# Mutating a nanobody against an Omnitrophica nucleotidyltransferase domain protein

The target was a nucleotidyltransferase domain-containing protein from an Omnitrophica bacterium.

Target sequence: MVGGIKGLKEAYLFGSYASNKMDSSSDIDLLAIGTHSVLELQRVIAKLQKDTGREFNVTNLSPKEFEAKKKDKGHFINSVFKTKIIRLV

Starting nanobody, numbered sequentially along the chain: DVQLVESGGGLVQAGGSLRVSCAASGRTSSILAMGWFRQAPGKEREFVAAILISIGLPYYADSVKGRFTISRDSAKNTVYLQMNSLKPEDTAVYYCAAVDDAEVLTPGRAADYNYWGQGTQVTVSS

The predicted pose of the binder on its target:
């Protein structure tokens, strides 16, 4: 599961699923923050895509990148946290 | 609105298994997550398991991981909790909960759930 990945500090679902606006063709948006292996996360995501039949759009940030992007008020991650989210980790 | 009805509770010997069910009715198409919480006498309500309904992603408390399995039957709007290797400390009233709207949803946080069932008693004898 996503919560069992070493080095993954925070993970959120956002976008149409988190805002309860998902239709049958909607992708699932995931923000992953940590020192985790991107390849290990992608293997978990591949299983989820197979099981759900939906594509996941994953944004990976290190904790340092996350803090830097929070200071950039025009960056999309600031808009993510102004919307409804589901905290996985 | 959403109504939740639990069933399947009962008395079982330690080491045994039991399956509890939660049937949702009403405006069920908007449900984001359903989960199970439990409360033993004299204790605070605690998280057991939850599932993100449309994608089938499960979450478990550490105390039940590997022993309990949450699943769904979206055709019947029913969520199941299969409880294996039961221990006396699993004895509690098990409550079903659901949420259809939250600014931030943390699946293991009871405060984030809007709808609650009446509970079903599970008793594990030694």

Every structure and effect on binding described here came from computation, not experiment.

Trial 1. In the binder's CDR3, Asp101 went to Ser and Leu105 to Gly. Asp101 had formed a salt bridge with target Lys84, while Leu105 had packed against target Ile86 and made backbone hydrogen bonds with Ile85 and Arg87. According to the model, the pair likely diminished binding greatly. No reliable pose emerged. Losing the charge, the packing or the backbone stiffness could each have been responsible.

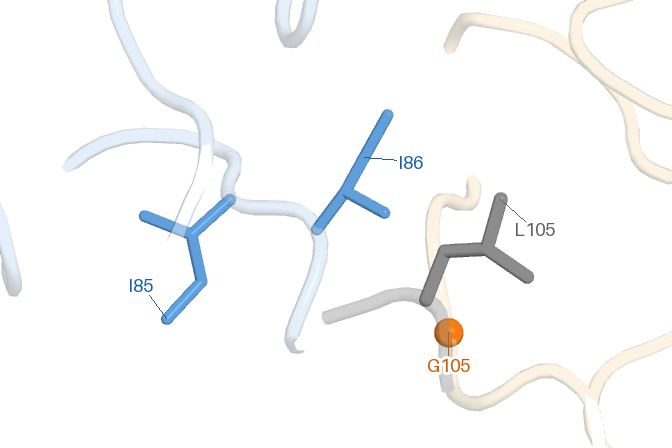
Leu105 to Gly by target Ile85 and Ile86, with the variant laid onto the earlier pose (old side chain gray, new orange, target blue). Throughout, dashed lines are the polar contacts of just the one model drawn; only those that persist from model to model count as bonds in the text.

Trial 2. The binder mutations were Leu32 to Phe in CDR1 and Ile55 to Leu in CDR2. Leu32 had touched target Asn20 and hydrogen-bonded to Tyr17 through its backbone; Ile55 had rested on target Tyr17 and Ile28. These probably left the modelled binder holding far less tightly. Its placement became uncertain. Both sites stayed hydrophobic, so shape may have mattered at one or both.

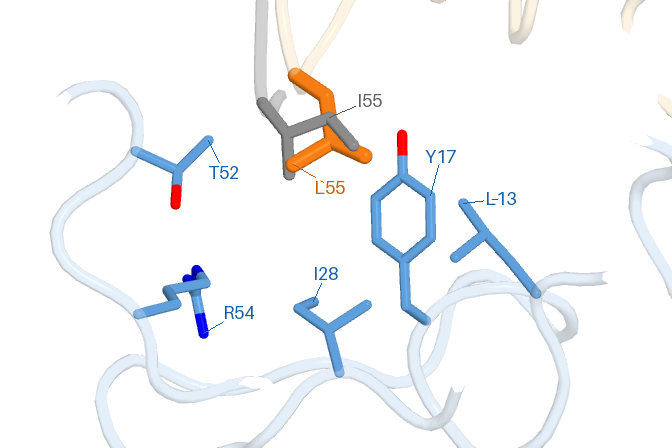
Ile55 to Leu among target Leu13, Tyr17, Ile28, Thr52 and Arg54.

Trial 3. Binder Pro58, which had grazed target Met1, went to Phe, and Asp101, the partner of target Lys84, went to Tyr. This form was predicted to grip less tightly. It had no dependable pose. Tyrosine could not supply the negative charge, though removing proline might also have loosened CDR2.

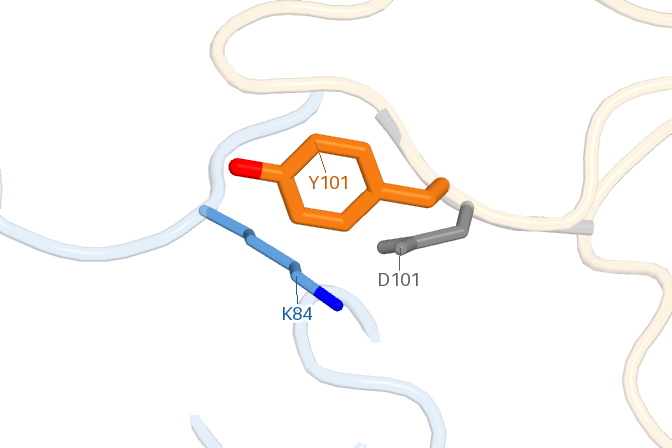
Asp101 to Tyr beside target Lys84.

Trial 4. The only mutation was Pro107 to Arg, in CDR3, where the proline had lain against target Ile86. My reading of the prediction was that it weakened binding severely. The complex could not be modelled with confidence. A long, charged side chain plausibly suited this hydrophobic contact poorly, and the loop may have needed proline's rigidity.

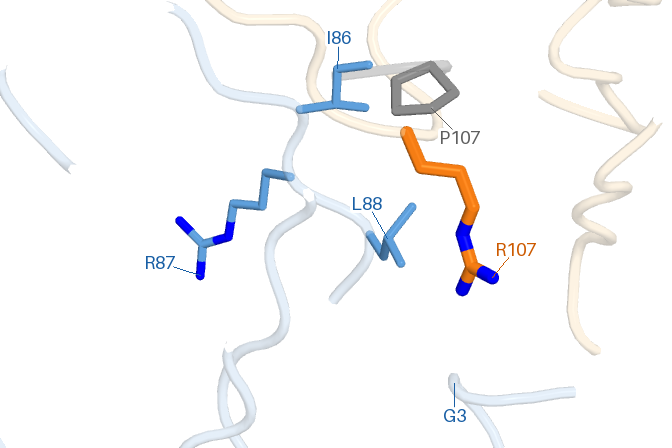
Pro107 to Arg near target Ile86, Arg87 and Leu88.

Trial 5. Binder Leu32 went to Glu, Tyr59 to Trp and Glu103 to Arg. Leu32 had contacted target Tyr17 and Asn20, and Tyr59 had leaned on target Leu88. Glu103 had packed against target Lys84 and paired its backbone with Ile85. The model indicated that the set likely reduced binding sharply. No trustworthy pose resulted, leaving the effects of two charge changes and a larger ring unresolved.

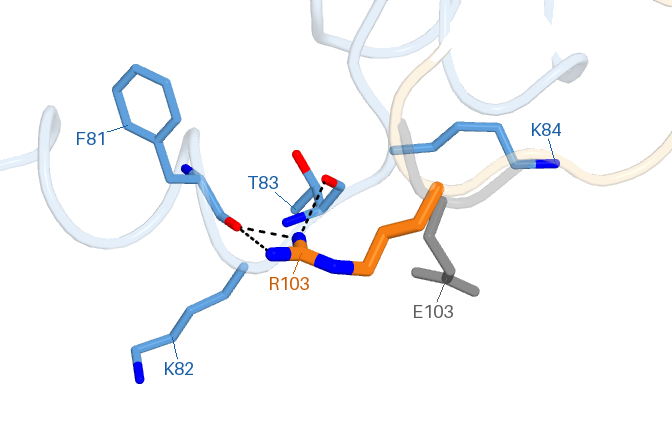
Glu103 to Arg alongside target Phe81, Lys82, Thr83 and Lys84.

Trial 6. In CDR3, Glu103 went to Lys and Leu105 to Phe. Their side chains had packed against target Lys84 and Ile86 respectively, and their backbones had bonded to target Ile85 and, for Leu105, Arg87. The pair probably left the modelled binder holding more tightly, and this became the best design so far. The backbone bonds survived and Phe105 covered Ile86, but the packing on Lys84 disappeared, as did a backbone hydrogen bond from binder Asp100 to target Asn20. These contacts did not explain the gain.

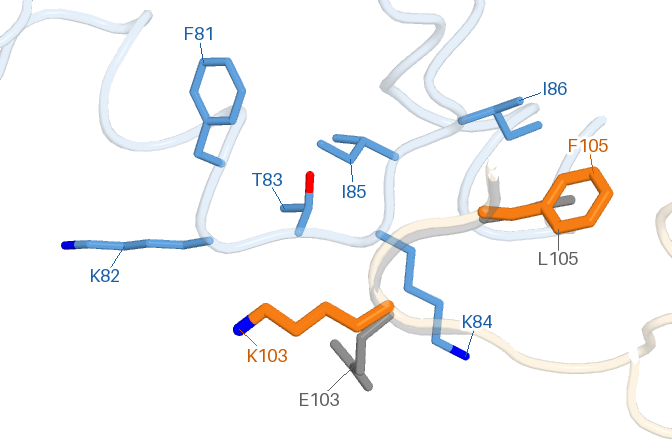
Glu103 to Lys and Leu105 to Phe along target Phe81 through Ile86.

Trial 7. Binder Tyr59, by now only brushing target Leu88, went to Phe. The Phe59 form was predicted to grip more tightly and was carried forward. Its ring packed against Leu88, although binder Leu32 stopped packing on target Tyr17. Dropping the hydroxyl presumably let the ring sit more comfortably on a nonpolar side chain.

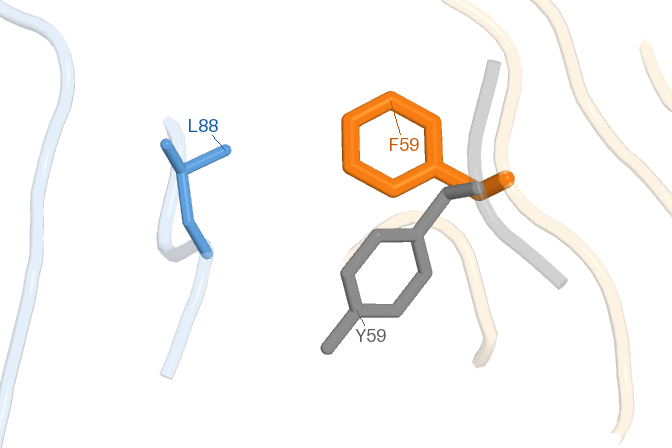
Tyr59 to Phe next to target Leu88.

Trial 8. Binder Leu57 went to Val, Val104 to Pro and Phe105 to Met. They had packed against target Leu48, Ile85 and Ile86 respectively, with Phe105 also making its backbone bonds. My guess from the model was that the mutations weakened binding greatly. No credible pose was found. Proline may have distorted the stretch of CDR3 that paired with the target, or the shorter valine may have fallen short of Leu48.

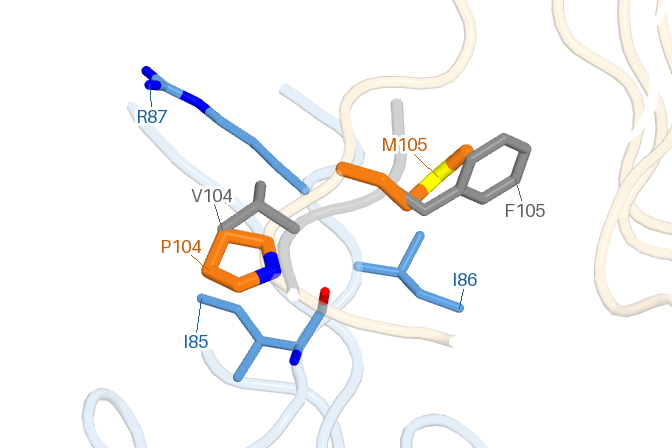
Phe105 to Met and Val104 to Pro by target Ile85, Ile86 and Arg87.

Trial 9. Binder Ser30 went to Arg, Phe59 back to Tyr and Lys103 to Tyr. Ser30 had skimmed target Asn20, Phe59 had packed on target Leu88, and Lys103 had hydrogen-bonded to the backbone of target Lys82 and Ile85. By the model's account, the set likely diminished binding markedly. Yet Arg30 bonded through its backbone to Asn20, Tyr59 bonded to the Leu88 backbone, and Tyr103 made contacts from target Phe81 through Ile85. Binder Ile55 lost target Thr52. The added contacts did not explain the result, though undoing trial 7 may have contributed.

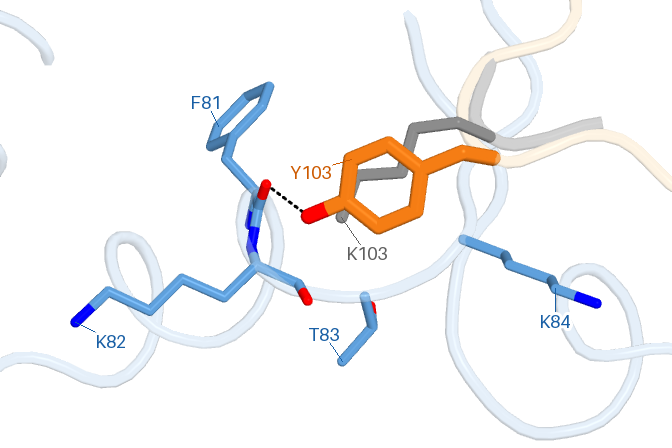
Lys103 to Tyr beside target Phe81, Lys82, Thr83 and Lys84.

Trial 10. Binder Phe105, seated on target Ile86 with backbone bonds to Ile85 and Arg87, went back to Leu. This probably left the modelled binder holding about as tightly, and Phe105 was retained. Leucine made the same contacts, while binder Leu32 shifted from target Ile86 to Asn20. Either large hydrophobic residue appeared adequate, which cast doubt on the ring as the source of the gain in trial 6.

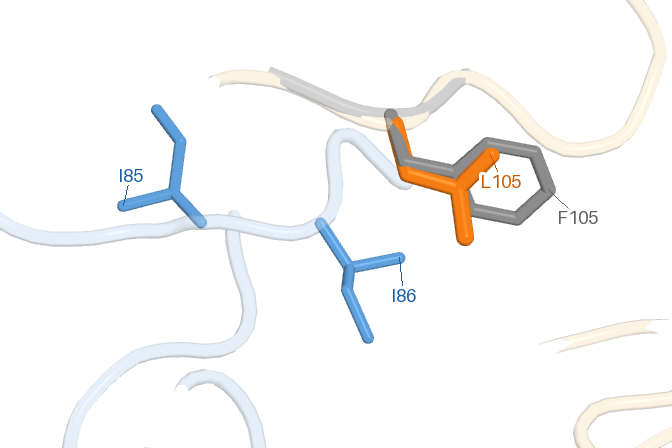
Phe105 to Leu against target Ile85 and Ile86.

Trial 11. In CDR2, Ile55 went to Phe and Leu57 to Ala. Ile55 had nestled among target Tyr17, Ile28, Thr52 and Arg54, and Leu57 had touched the target's helical Leu48. This form was predicted to grip far less tightly. It lacked a convincing pose. The ring may have crowded an enclosed site, while alanine may have left a gap.

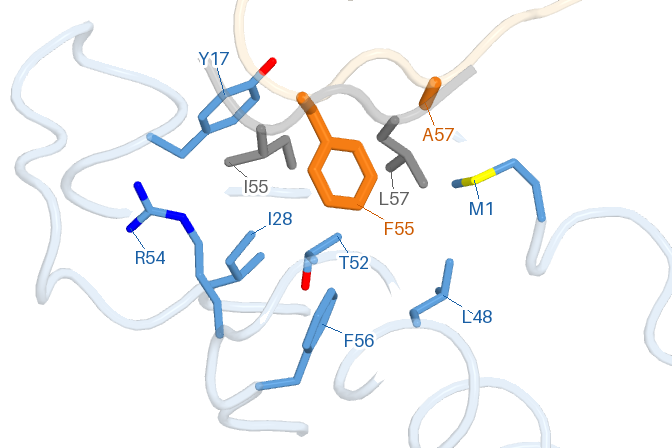
Ile55 to Phe and Leu57 to Ala near target Tyr17, Ile28, Leu48, Thr52 and Arg54.

Trial 12. Binder Leu52, packed on target Tyr17, went to Asp, and Pro107, packed on target Ile86, went to Gln. I took the prediction to mean much weaker binding. The binder could not be placed reliably. Both mutations put polar groups at hydrophobic contacts, where shedding water would probably have been costly.

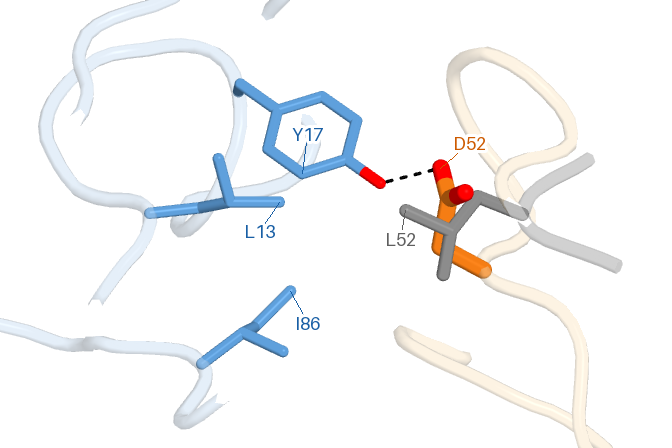
Leu52 to Asp near target Leu13, Tyr17 and Ile86.

Trial 13. Binder Leu52 went to Ile, Leu57 to Trp and Asp101 to Glu. The leucines had contacted target Tyr17 and Leu48 respectively, and the aspartate had paired with target Lys84. From what the model said, the set likely cut binding steeply. The pose was too uncertain to interpret. Charge and hydrophobic character were broadly preserved, suggesting that branching, bulk or reach mattered at one site at least.

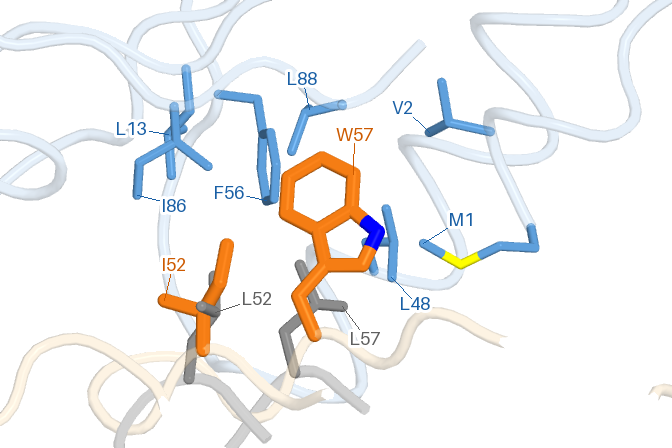
Leu57 to Trp and Leu52 to Ile near target Val2, Leu13, Leu48, Phe56, Ile86 and Leu88.

Trial 14. Binder Leu32, then resting on target Ile86, went to Phe, and Asp101, still bridged to target Lys84, went to Ser. The pair probably left the modelled binder holding less tightly. Phe32 touched target Asn20, Lys84 and Ile86, but Ser101 made no lasting contact. Binder Asp100 gained a backbone bond to Lys84, while binder Ile55 lost target Thr52 and Lys103 lost its bond to target Lys82. The missing salt bridge was a plausible cause, though Phe32 had also featured in the drop in trial 2.

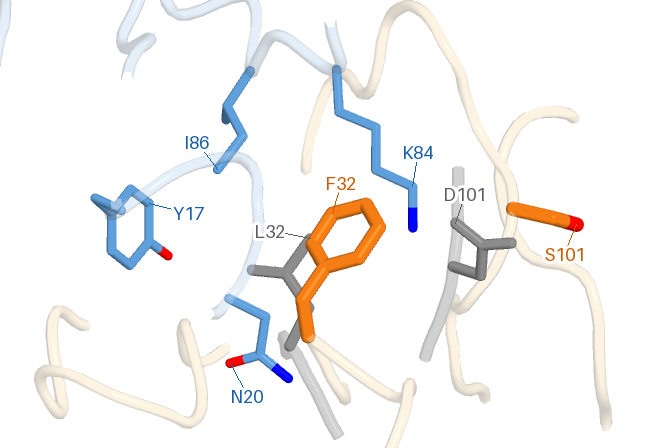
Leu32 to Phe and Asp101 to Ser with target Tyr17, Asn20, Lys84 and Ile86.

Trial 15. Binder Ser54 went to Leu, Lys103 back to Glu and Thr106 to Gln. Ser54 and Thr106 had only just reached target Tyr17 and Arg87 respectively; Lys103 had bonded to the backbone of target Lys82 and Ile85. This form was predicted to grip far more tightly and became the best design so far. Leu54 packed on target Tyr17 and Met22, Glu103 on Lys84, and Gln106 on Arg87. Binder Leu32 and Asp100 regained target Asn20 and Leu57 reached target Leu88, while Leu32 left Ile86 and Ile55 left Ile28 and Arg54. Longer side chains probably filled two underused sites, and glutamate may have suited the nearby lysines, but none could be credited alone.

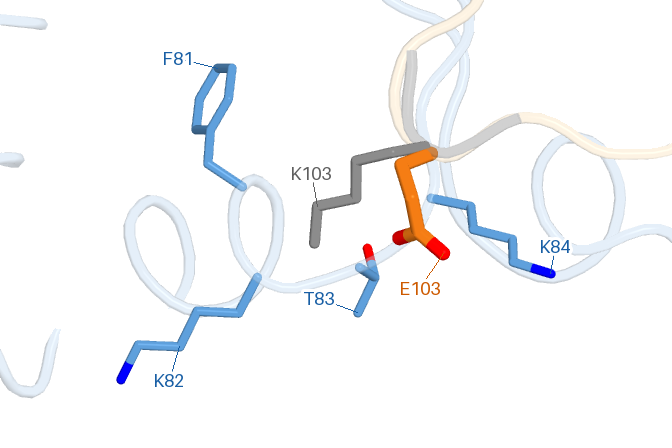
Lys103 to Glu beside target Phe81, Lys82, Thr83 and Lys84.

Trial 16. Binder Leu54 went to Tyr, Asp101 to Tyr and Glu103 to Phe. Leu54 had covered target Tyr17 and Met22, and both acidic residues had contacted target Lys84. My reading of the model was that binding weakened greatly. Tyr54 added a hydrogen bond to target Arg54 and Phe103 spread over target Lys82 to Lys84, but Tyr101 hardly touched the target. Binder Ser30, Leu32 and Asp100 all lost target Asn20. The extra aromatic packing apparently could not replace those contacts and the salt bridge.

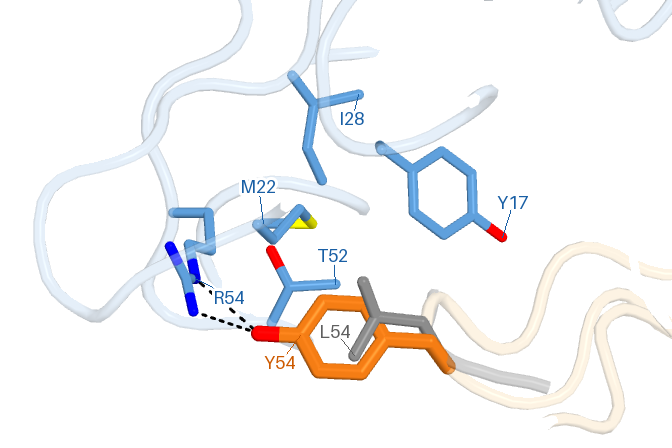
Leu54 to Tyr among target Tyr17, Met22, Ile28, Thr52 and Arg54.

The best design overall came from trial 15, with a confidently modelled interface and far stronger predicted binding than the start. It carried Ser54 to Leu, Tyr59 to Phe, Leu105 to Phe and Thr106 to Gln.

Final sequence: DVQLVESGGGLVQAGGSLRVSCAASGRTSSILAMGWFRQAPGKEREFVAAILILIGLPFYADSVKGRFTISRDSAKNTVYLQMNSLKPEDTAVYYCAAVDDAEVFQPGRAADYNYWGQGTQVTVSS

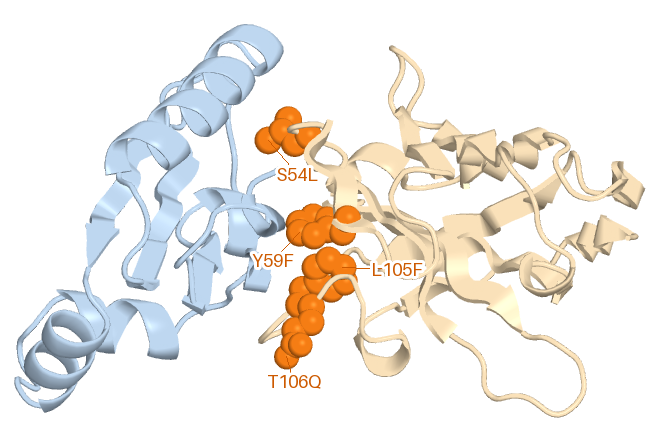
The final complex, with the target pale blue, the binder pale orange and side chains that differ from the start as orange spheres.

The predictions favored a CDR3 whose backbone paired with target Ile85 and Arg87 through binder positions 103 and 105. Around that pairing they favored Asp101 and Glu103 by target Lys84, Val104 on Ile85, Leu or Phe at 105 over Ile86, Gln106 against Arg87, and proline at 107. In CDR2 they favored aliphatic side chains: Leu54 and Ile55 around target Tyr17, Leu52 on Ile86, and Leu57 on Val2 and Leu88, with Phe59 also on Leu88. Binder Ser30, Leu32 and Asp100 held target Asn20.

The predictions disfavored replacing Asp101, putting polar groups at hydrophobic contacts, reshaping binder positions 55 and 57, and introducing glycine or proline into the paired backbone. Aromatic residues at 103 added contacts but appeared only in variants predicted to bind much more weakly. Most of these cautions rested on combined mutations; only the preferences for Phe over Tyr at 59 and Pro over Arg at 107, and the near equivalence of Leu and Phe at 105, were tested singly.